The target is a bacterial DUF937 domain-containing protein.

Target sequence: MDWMQIIKIGAEYIQNNDDESTTGIDVENITQALQGVLGGEGGSIDITSLIAKAQSGGLMEIVSSWIGSGENAPIDPDTVTQLVSNDKVQQLAQQLGISQESAKKALADALPAVVDQATNEDPSLAEQLLSQVGGLQGAMDMIKKLF

Starting nanobody, numbered sequentially: QVQLQESGGGLVQAGGSLRLSCAASGNTFSINVMGWYRQAPGKERELVASIWRLGTTYYADSVKGRFTISRDNAKNTVYLQMNSLKPEDTAVYYCAAFEFRYEGGRYILLPNGHYWGQGTQVTVSS

Predicted structure:
Amino acid sequence: MDWMQIIKIGAEYIQNNDDESTTGIDVENITQALQGVLGGEGGSIDITSLIAKAQSGGLMEIVSSWIGSGENAPIDPDTVTQLVSNDKVQQLAQQLGISQESAKKALADALPAVVDQATNEDPSLAEQLLSQVGGLQGAMDMIKKLF
Amino acid sequence: QVQLQESGGGLVQAGGSLRLSCAASGNTFSINVMGWYRQAPGKERELVASIWRLGTTYYADSVKGRFTISRDNAKNTVYLQMNSLKPEDTAVYYCAAFEFRYEGGRYILLPNGHYWGQGTQVTVSS
Repeated sequence: MDWMQIIKIGAEYIQNNDDESTTGIDVENITQALQGVLGGEGGSIDITSLIAKAQSGGLMEIVSSWIGSGENAPIDPDTVTQLVSNDKVQQLAQQLGISQESAKKALADALPAVVDQATNEDPSLAEQLLSQVGGLQGAMDMIKKLF
Repeated sequence: QVQLQESGGGLVQAGGSLRLSCAASGNTFSINVMGWYRQAPGKERELVASIWRLGTTYYADSVKGRFTISRDNAKNTVYLQMNSLKPEDTAVYYCAAFEFRYEGGRYILLPNGHYWGQGTQVTVSS
């Protein structure tokens, strides 16, 4: 599975959300804009940045829910800015011609699916994220979600 | 290397009980947790219960109150007491063991630090 296919999955969540600003945009345009916001160097998710932001924002439980089987915990649009910098939110809004509030919602809808799919395709990313939960809970999450 | 040997599976009527055993042998120094997974035909494997070296336990919601996991550290053996069995409990049950390193407040799974038994069939007839 290549990274652009994973990003396209996230873009489909945006195109099918309940925001008329984004549901009318061609999915390929959303995919390209989303890649510019979520892609790290080398054309993959920037897992180091995600971990750091989730830790500093106290969001590791939410982010760890996006790994493995089970339902992804939702993240609200205002909280998603703790995982994706405001500069990236503004970049998405500009590229799609939408408000910053619609860009936050788009990221809140897409990010869980992108992380879920990326960690499903690359177990080392899942292990990196789960190892940062810490303590006994982190190890419990590993044996529940990776096996 | 660690080897896991399961025993205790079989056929039982609904409402009955079985006790599974899993003996670990080999270099078990780094094993922090042992547990039981199960897989029914056509379903994903799921963690049923686990027990940590210091005694902390986990149970899947579907078995809470009916199953009890316990450990005899001297024998490196884990037991799963299964009471009030239902047809939905029918599956192959696998013992598993995991090696973690504890560092800086975190558990880190060791490379290739997971071990599995061959599985034992549990069949619950109605």

All structures are modelled, so every effect on binding is a prediction rather than a measurement.

## Round 1

The nanobody receives Ser50Asn in CDR2 and Phe100Arg in CDR3. The starting design has no reliable pose, so neither old residue has known partners. Predicted affinity decreases. The variant's pose is also uncertain, leaving the loss unexplained, and the start remains the working design.

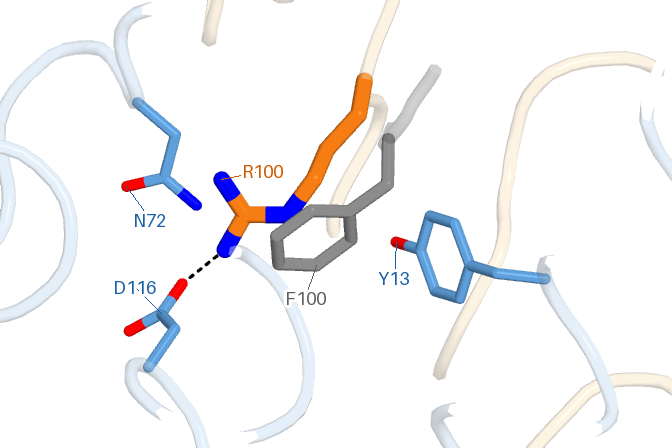
Phe100Arg with target Tyr13, Asn72 and Asp116; in close-ups, old side chains are gray, new ones orange and target residues blue. Dashes in these pictures mark polar contacts in a single prediction; the description keeps to bonds found in a majority of the models.

## Round 2

Tyr58Met in CDR2 and Tyr107Ile in CDR3 replace two aromatic rings whose contacts are unknown. The variant is inferior by the score, with no dependable interface to show why.

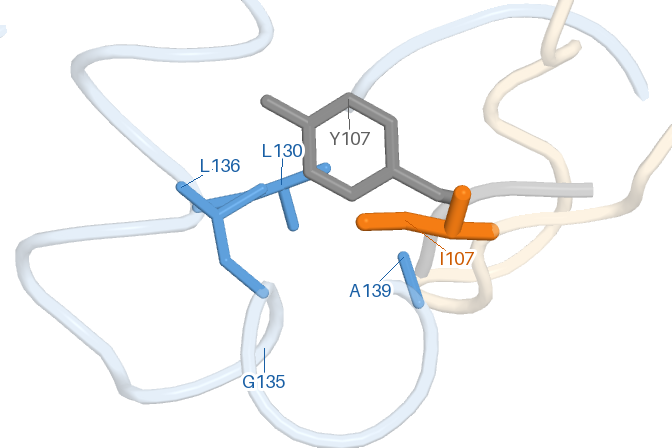
Tyr107Ile with target Leu130, Leu136 and Ala139.

## Round 3

Phe98Met and Leu109Asn make CDR3 less aromatic and more polar. The result is a predicted loss, and the binding mode stays unresolved.

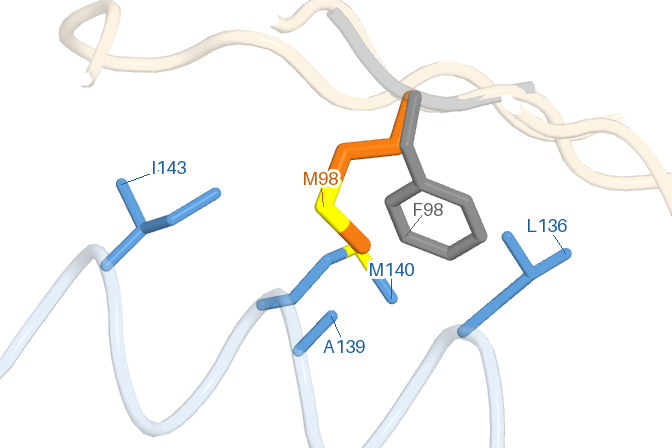
Phe98Met with target Leu136, Met140 and Ile143.

## Round 4

Phe98Leu removes a CDR3 ring, while Gly105Leu adds a side chain to that loop. The modelled interaction gets weaker, again without trustworthy contacts to interpret.

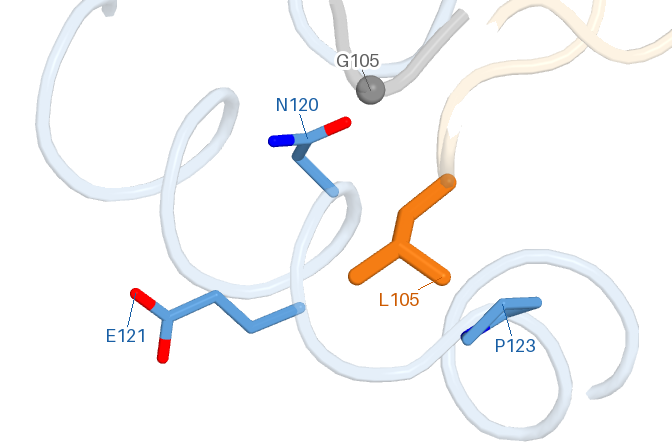
Gly105Leu with target Asn120, Glu121 and Pro123.

## Round 5

Ser50Arg and Tyr107Trp enlarge side chains in CDR2 and CDR3. The pair is predicted to destabilize the complex. Placement remains uncertain, and the starting sequence is kept.

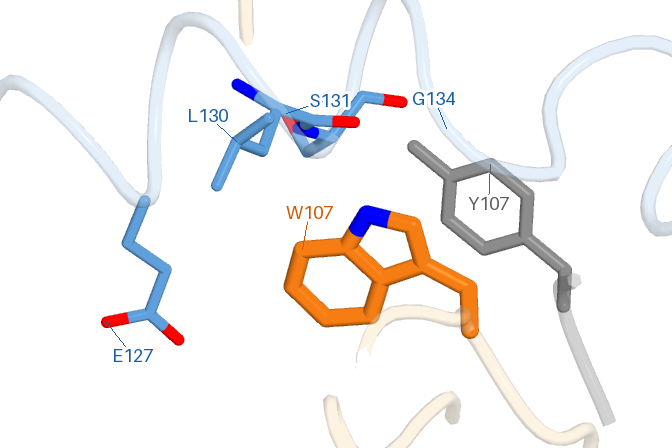
Tyr107Trp with target Glu127, Leu130 and Ser131.

## Round 6

Tyr102Leu and Gly104Arg alter two CDR3 residues with no established contacts. Predicted affinity increases greatly, and both mutations enter the working design.

A credible pose emerges. Leu102 rests against target Ile67, Gly68 and Leu130 and hydrogen-bonds to Ser69 through its backbone. Arg104 lies against Ser65 and Gly70, pairs its backbone with Ile67 and Ser69, and hydrogen-bonds to the Glu71 backbone. Leucine plausibly fits the nonpolar patch while arginine reaches along the target loop, but their contributions are not separated.

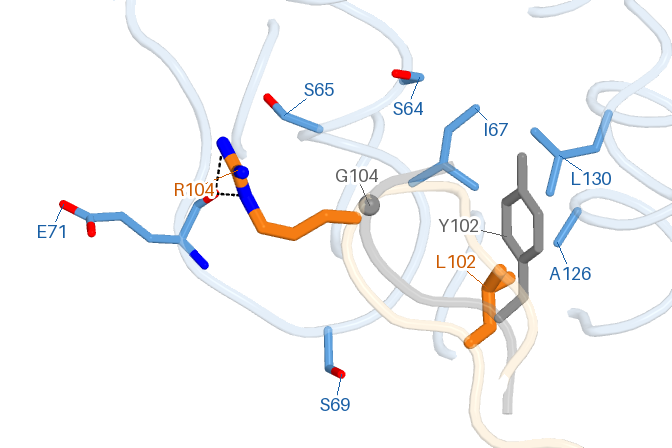
Gly104Arg and Tyr102Leu with target Ser65, Ile67, Ser69, Glu71 and Leu130.

## Round 7

Phe29Leu in CDR1 accompanies Leu102His and Ile108Thr in CDR3. Phe29 touches target Pro123, Leu102 contacts Ile67–Ser69 and Leu130, and Ile108 grazes Met142. The modelled interaction gets much weaker, and the pose becomes unreliable. A polar histidine may suit the Ile67/Leu130 patch poorly, though the other mutations could contribute.

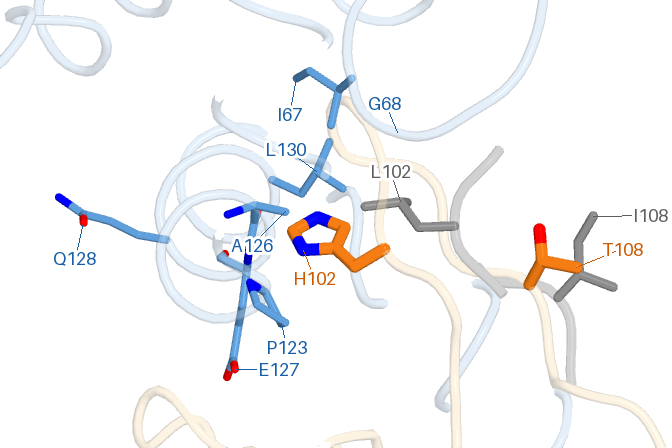
Leu102His and Ile108Thr with target Ile67, Gly68 and Leu130.

## Round 8

Arg53Val and Leu54Ser in CDR2 join Arg104Gly. Both CDR2 residues touch target Ser124 and bond to Glu127 through their backbones; Leu54 also packs against Glu127 and Gln128. Arg104 follows the target loop. A large predicted loss results.

These backbone bonds survive, and Ser54 adds a bond to Glu127. However, both CDR2 positions lose Ser124, Ser54 loses Gln128, Gly104 loses Ser65, Gly70 and Glu71, and Leu102 loses Ile67. Backbone bonding alone appears insufficient.

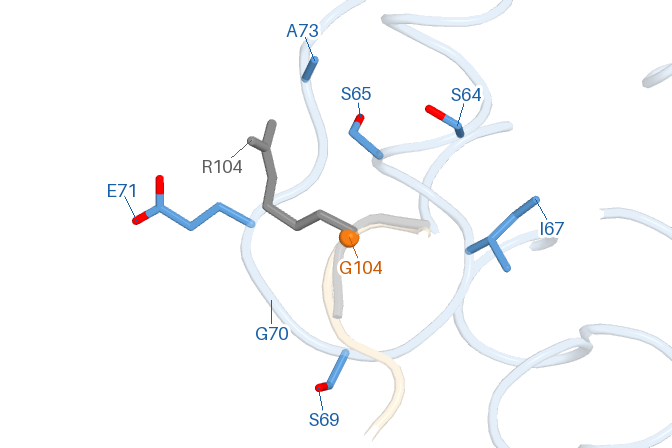
Arg104Gly with target Ser65, Ile67, Ser69, Gly70 and Glu71.

## Round 9

The mutations are Arg53Leu, Thr56Leu and Tyr107Trp. Arg53 contacts target Ser124 and Glu127, Thr56 in CDR2 touches Leu136, and Tyr107 sits against Leu130, Leu136 and Ala139. Predicted affinity decreases sharply, and no dependable pose remains. Added bulk at binder positions 56 and 107 might crowd Leu136.

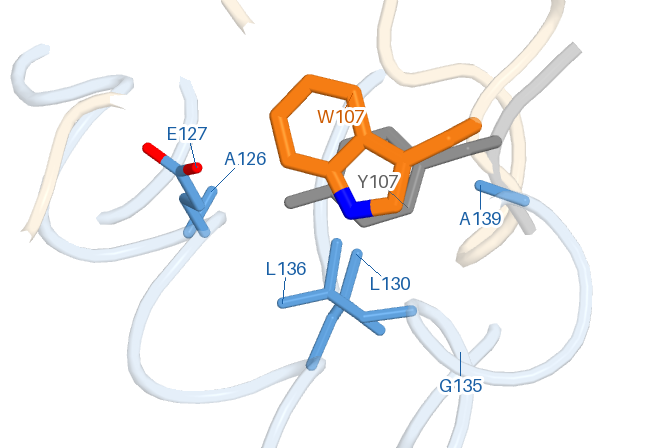
Tyr107Trp with target Leu130, Leu136 and Ala139.

## Round 10

Phe98Tyr adds a hydroxyl to a ring lying against target Ile143 and Leu146, and Ile108Ala trims a residue that only brushes Met142. The variant is far inferior by the score and cannot be placed reliably. Burying the hydroxyl may be costly, or Ile108 may support the shape of CDR3.

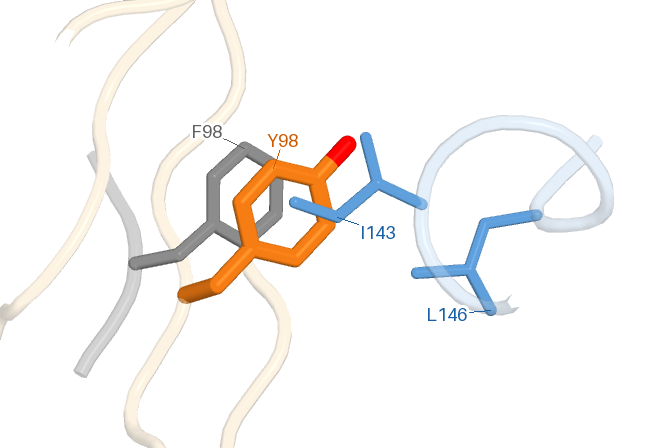
Phe98Tyr with target Ile143 and Leu146.

## Round 11

Phe29Glu replaces the ring on target Pro123, and Leu102Ile moves the branch point of the side chain against Ile67, Gly68 and Leu130. The modelled interaction gets weaker.

Ile102 keeps leucine's contacts and adds Ala126 and Glu127, while Glu29 finds no stable partner. Target Glu127 gains a salt bridge with Arg53 and a hydrogen bond with Asn32, but loses Trp52 packing and the Arg53 backbone bond. Binder Leu47 also leaves Lys144. The new contacts apparently fail to offset those lost.

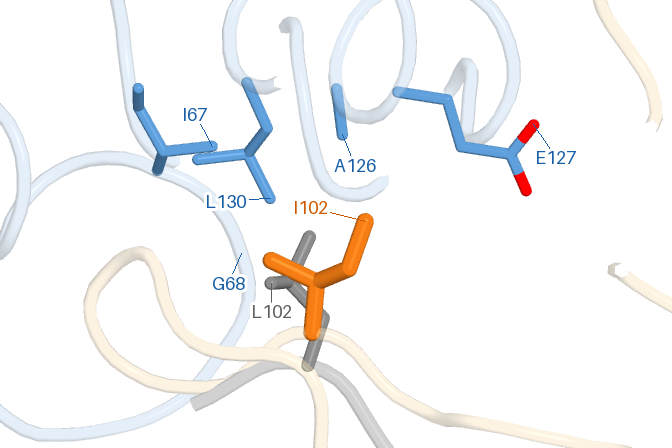
Leu102Ile with target Ile67, Gly68, Ala126, Glu127 and Leu130.

## Round 12

Ser50Thr, Arg53Leu and Leu54Ala all lie in CDR2. Ser50 scarcely reaches target Met140 and Ile143, Arg53 contacts Ser124 and Glu127, and Leu54 contacts those two and Gln128. The set is predicted to stabilize the complex and joins the working design.

Thr50 packs against Met140, Leu53 adds Pro123, and Ala54 keeps all of leucine's contacts. Binder Thr56 gains hydrogen bonding to Glu127, and Val33 meets Ile143. CDR2 probably seats more closely, although no single mutation can be credited. Leu53 is evidently tolerated, which points to its companions as the problem in round 9.

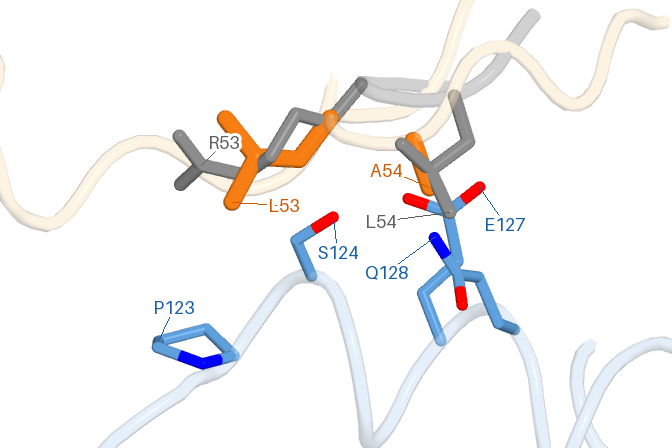
Leu54Ala and Arg53Leu with target Pro123, Ser124, Glu127 and Gln128.

## Round 13

Thr50Tyr, Arg104Leu and Tyr107Ile alter the residues against target Met140, the Ser65–Glu71 stretch and the Leu130/Leu136/Ala139 patch, respectively. Predicted affinity decreases steeply, and the pose is no longer credible. Tyrosine may be too large beside Met140, leucine lacks arginine's side-chain hydrogen bonding, and isoleucine may underfill the patch.

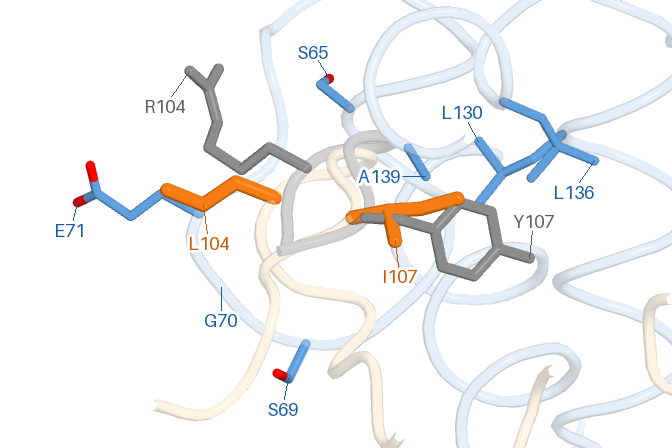
Arg104Leu and Tyr107Ile with target Ser65, Glu71, Leu130 and Leu136.

## Round 14

Phe98Trp enlarges the ring on target Ile143 and Leu146, and Tyr107Met replaces the ring on Leu130, Leu136 and Ala139. The outcome is a predicted loss.

Met107 keeps the same partners, while Trp98 trades Leu146 for Phe147. In the framework, Trp116 loses Phe147, Leu47 gains it, and Arg45 bonds to the Leu146 backbone. Thr56 stops bonding to Glu127. The larger ring may shift the target's C-terminal end unfavorably.

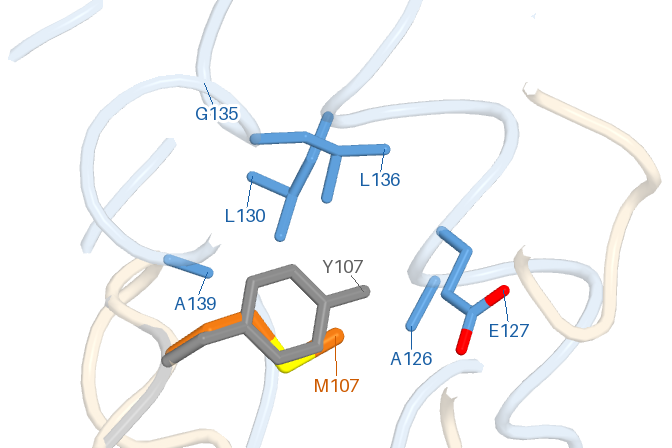
Tyr107Met with target Leu130, Leu136 and Ala139.

## Round 15

Gly105Ile is paired with Tyr107Val. Gly105 forms backbone hydrogen bonds with target Ser64 and Ile67, and Tyr107 covers the Leu130 patch. The pair is predicted to destabilize the complex severely, leaving its pose uncertain. A branched side chain may hinder close backbone pairing, and valine is probably too short for the patch.

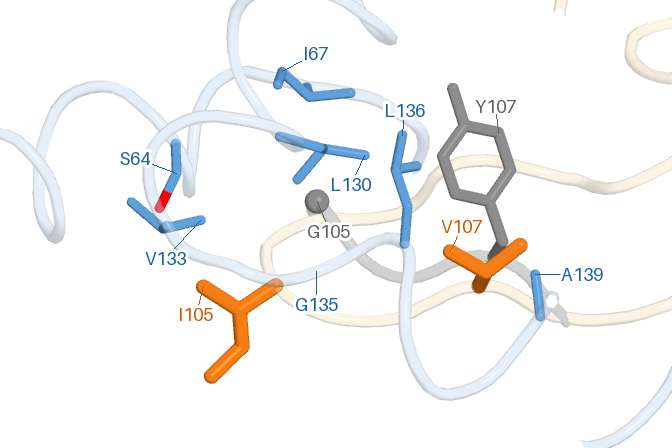
Tyr107Val and Gly105Ile with target Ser64, Ile67, Leu130 and Leu136.

## Round 16

Val33Ile lengthens a CDR1 residue touching target Ile143, and Tyr58Gln replaces a ring against Met140 and Lys144. Predicted affinity is essentially unchanged, and neither mutation is adopted. Ile33 keeps Ile143, while Gln58 retains only Met140. Either both positions are tolerant or their effects cancel.

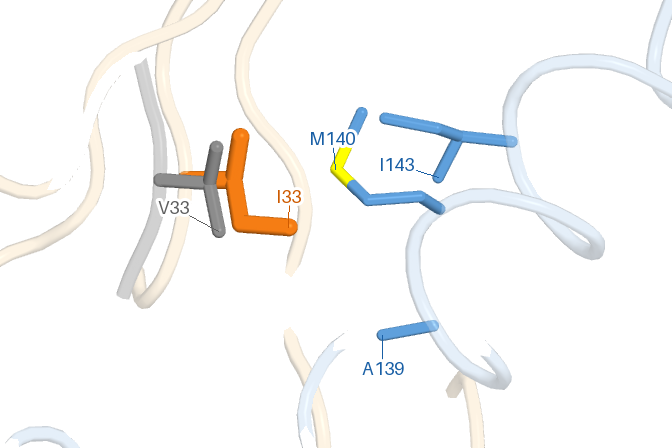
Val33Ile with target Ala139, Met140 and Ile143.

## Round 17

Ala54Asn, Phe98Ile and Gly105His are combined. Ala54 contacts target Ser124, Glu127 and Gln128, Phe98 meets Ile143 and Leu146, and Gly105 bonds to Ser64 and Ile67. The variant is far inferior by the score.

Ile98 keeps both partners, but Asn54 retains only Glu127, and His105 touches Ser64 without glycine's backbone bonds. Thr56 stops bonding to Glu127, and Leu102 loses part of its bonding to Ser69. New contacts from binder Phe29, Asn32 and Leu53 do not compensate, suggesting that both loops fit less well.

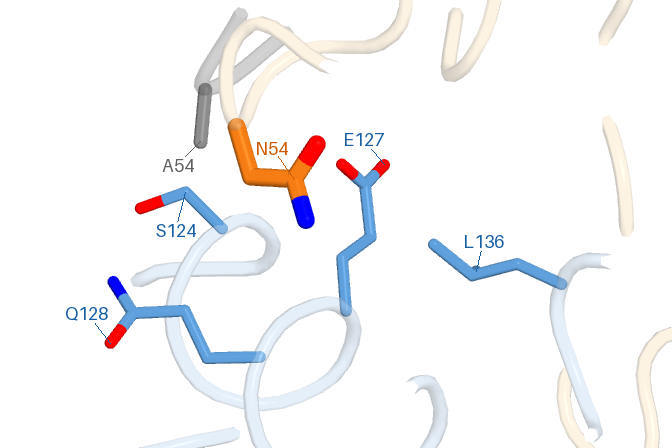
Ala54Asn with target Ser124, Glu127 and Gln128.

## What the predictions favor

The best design comes from round 12, carrying Ser50Thr, Arg53Leu, Leu54Ala, Tyr102Leu and Gly104Arg. Its predicted affinity is far above that of the start.

Final sequence: QVQLQESGGGLVQAGGSLRLSCAASGNTFSINVMGWYRQAPGKERELVATIWLAGTTYYADSVKGRFTISRDNAKNTVYLQMNSLKPEDTAVYYCAAFEFRLERGRYILLPNGHYWGQGTQVTVSS

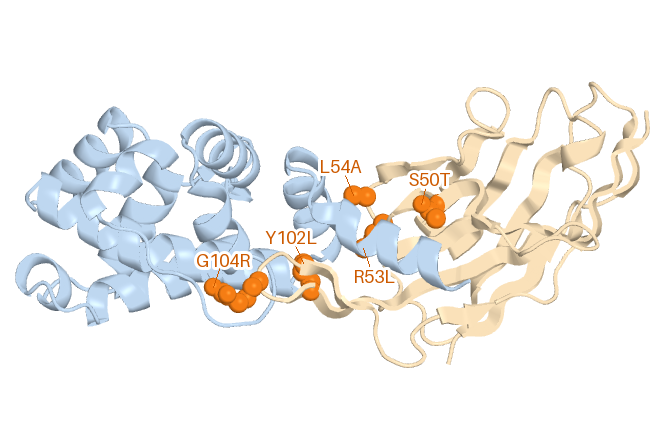
The final complex, with the target pale blue, the binder pale orange and mutated side chains as orange spheres.

Along target Ser64–Glu71, the predictions favor backbone pairing by CDR3, with aliphatic Leu102, the long hydrogen-bonding Arg104, and glycine at 105.

The target's nonpolar helical surface favors hydrophobic partners of matching size: Tyr107 on Leu130, Leu136 and Ala139, Phe98 on Ile143 and Leu146, and compact Thr50 on Met140. Binder Trp52 and Phe100 extend this cover, and framework Tyr37, Arg45 and Trp116 surround target Phe147. Around target Pro123–Gln128, the favored CDR2 has nonpolar Leu53, small Ala54, and Thr56, all hydrogen-bonding to Glu127.

The predictions argue against replacing Phe98, Arg104 or Tyr107, adding a side chain at 105, or placing bulky residues at 50 or polar ones at 54. Because every round combines mutations, these single-position preferences remain inferences.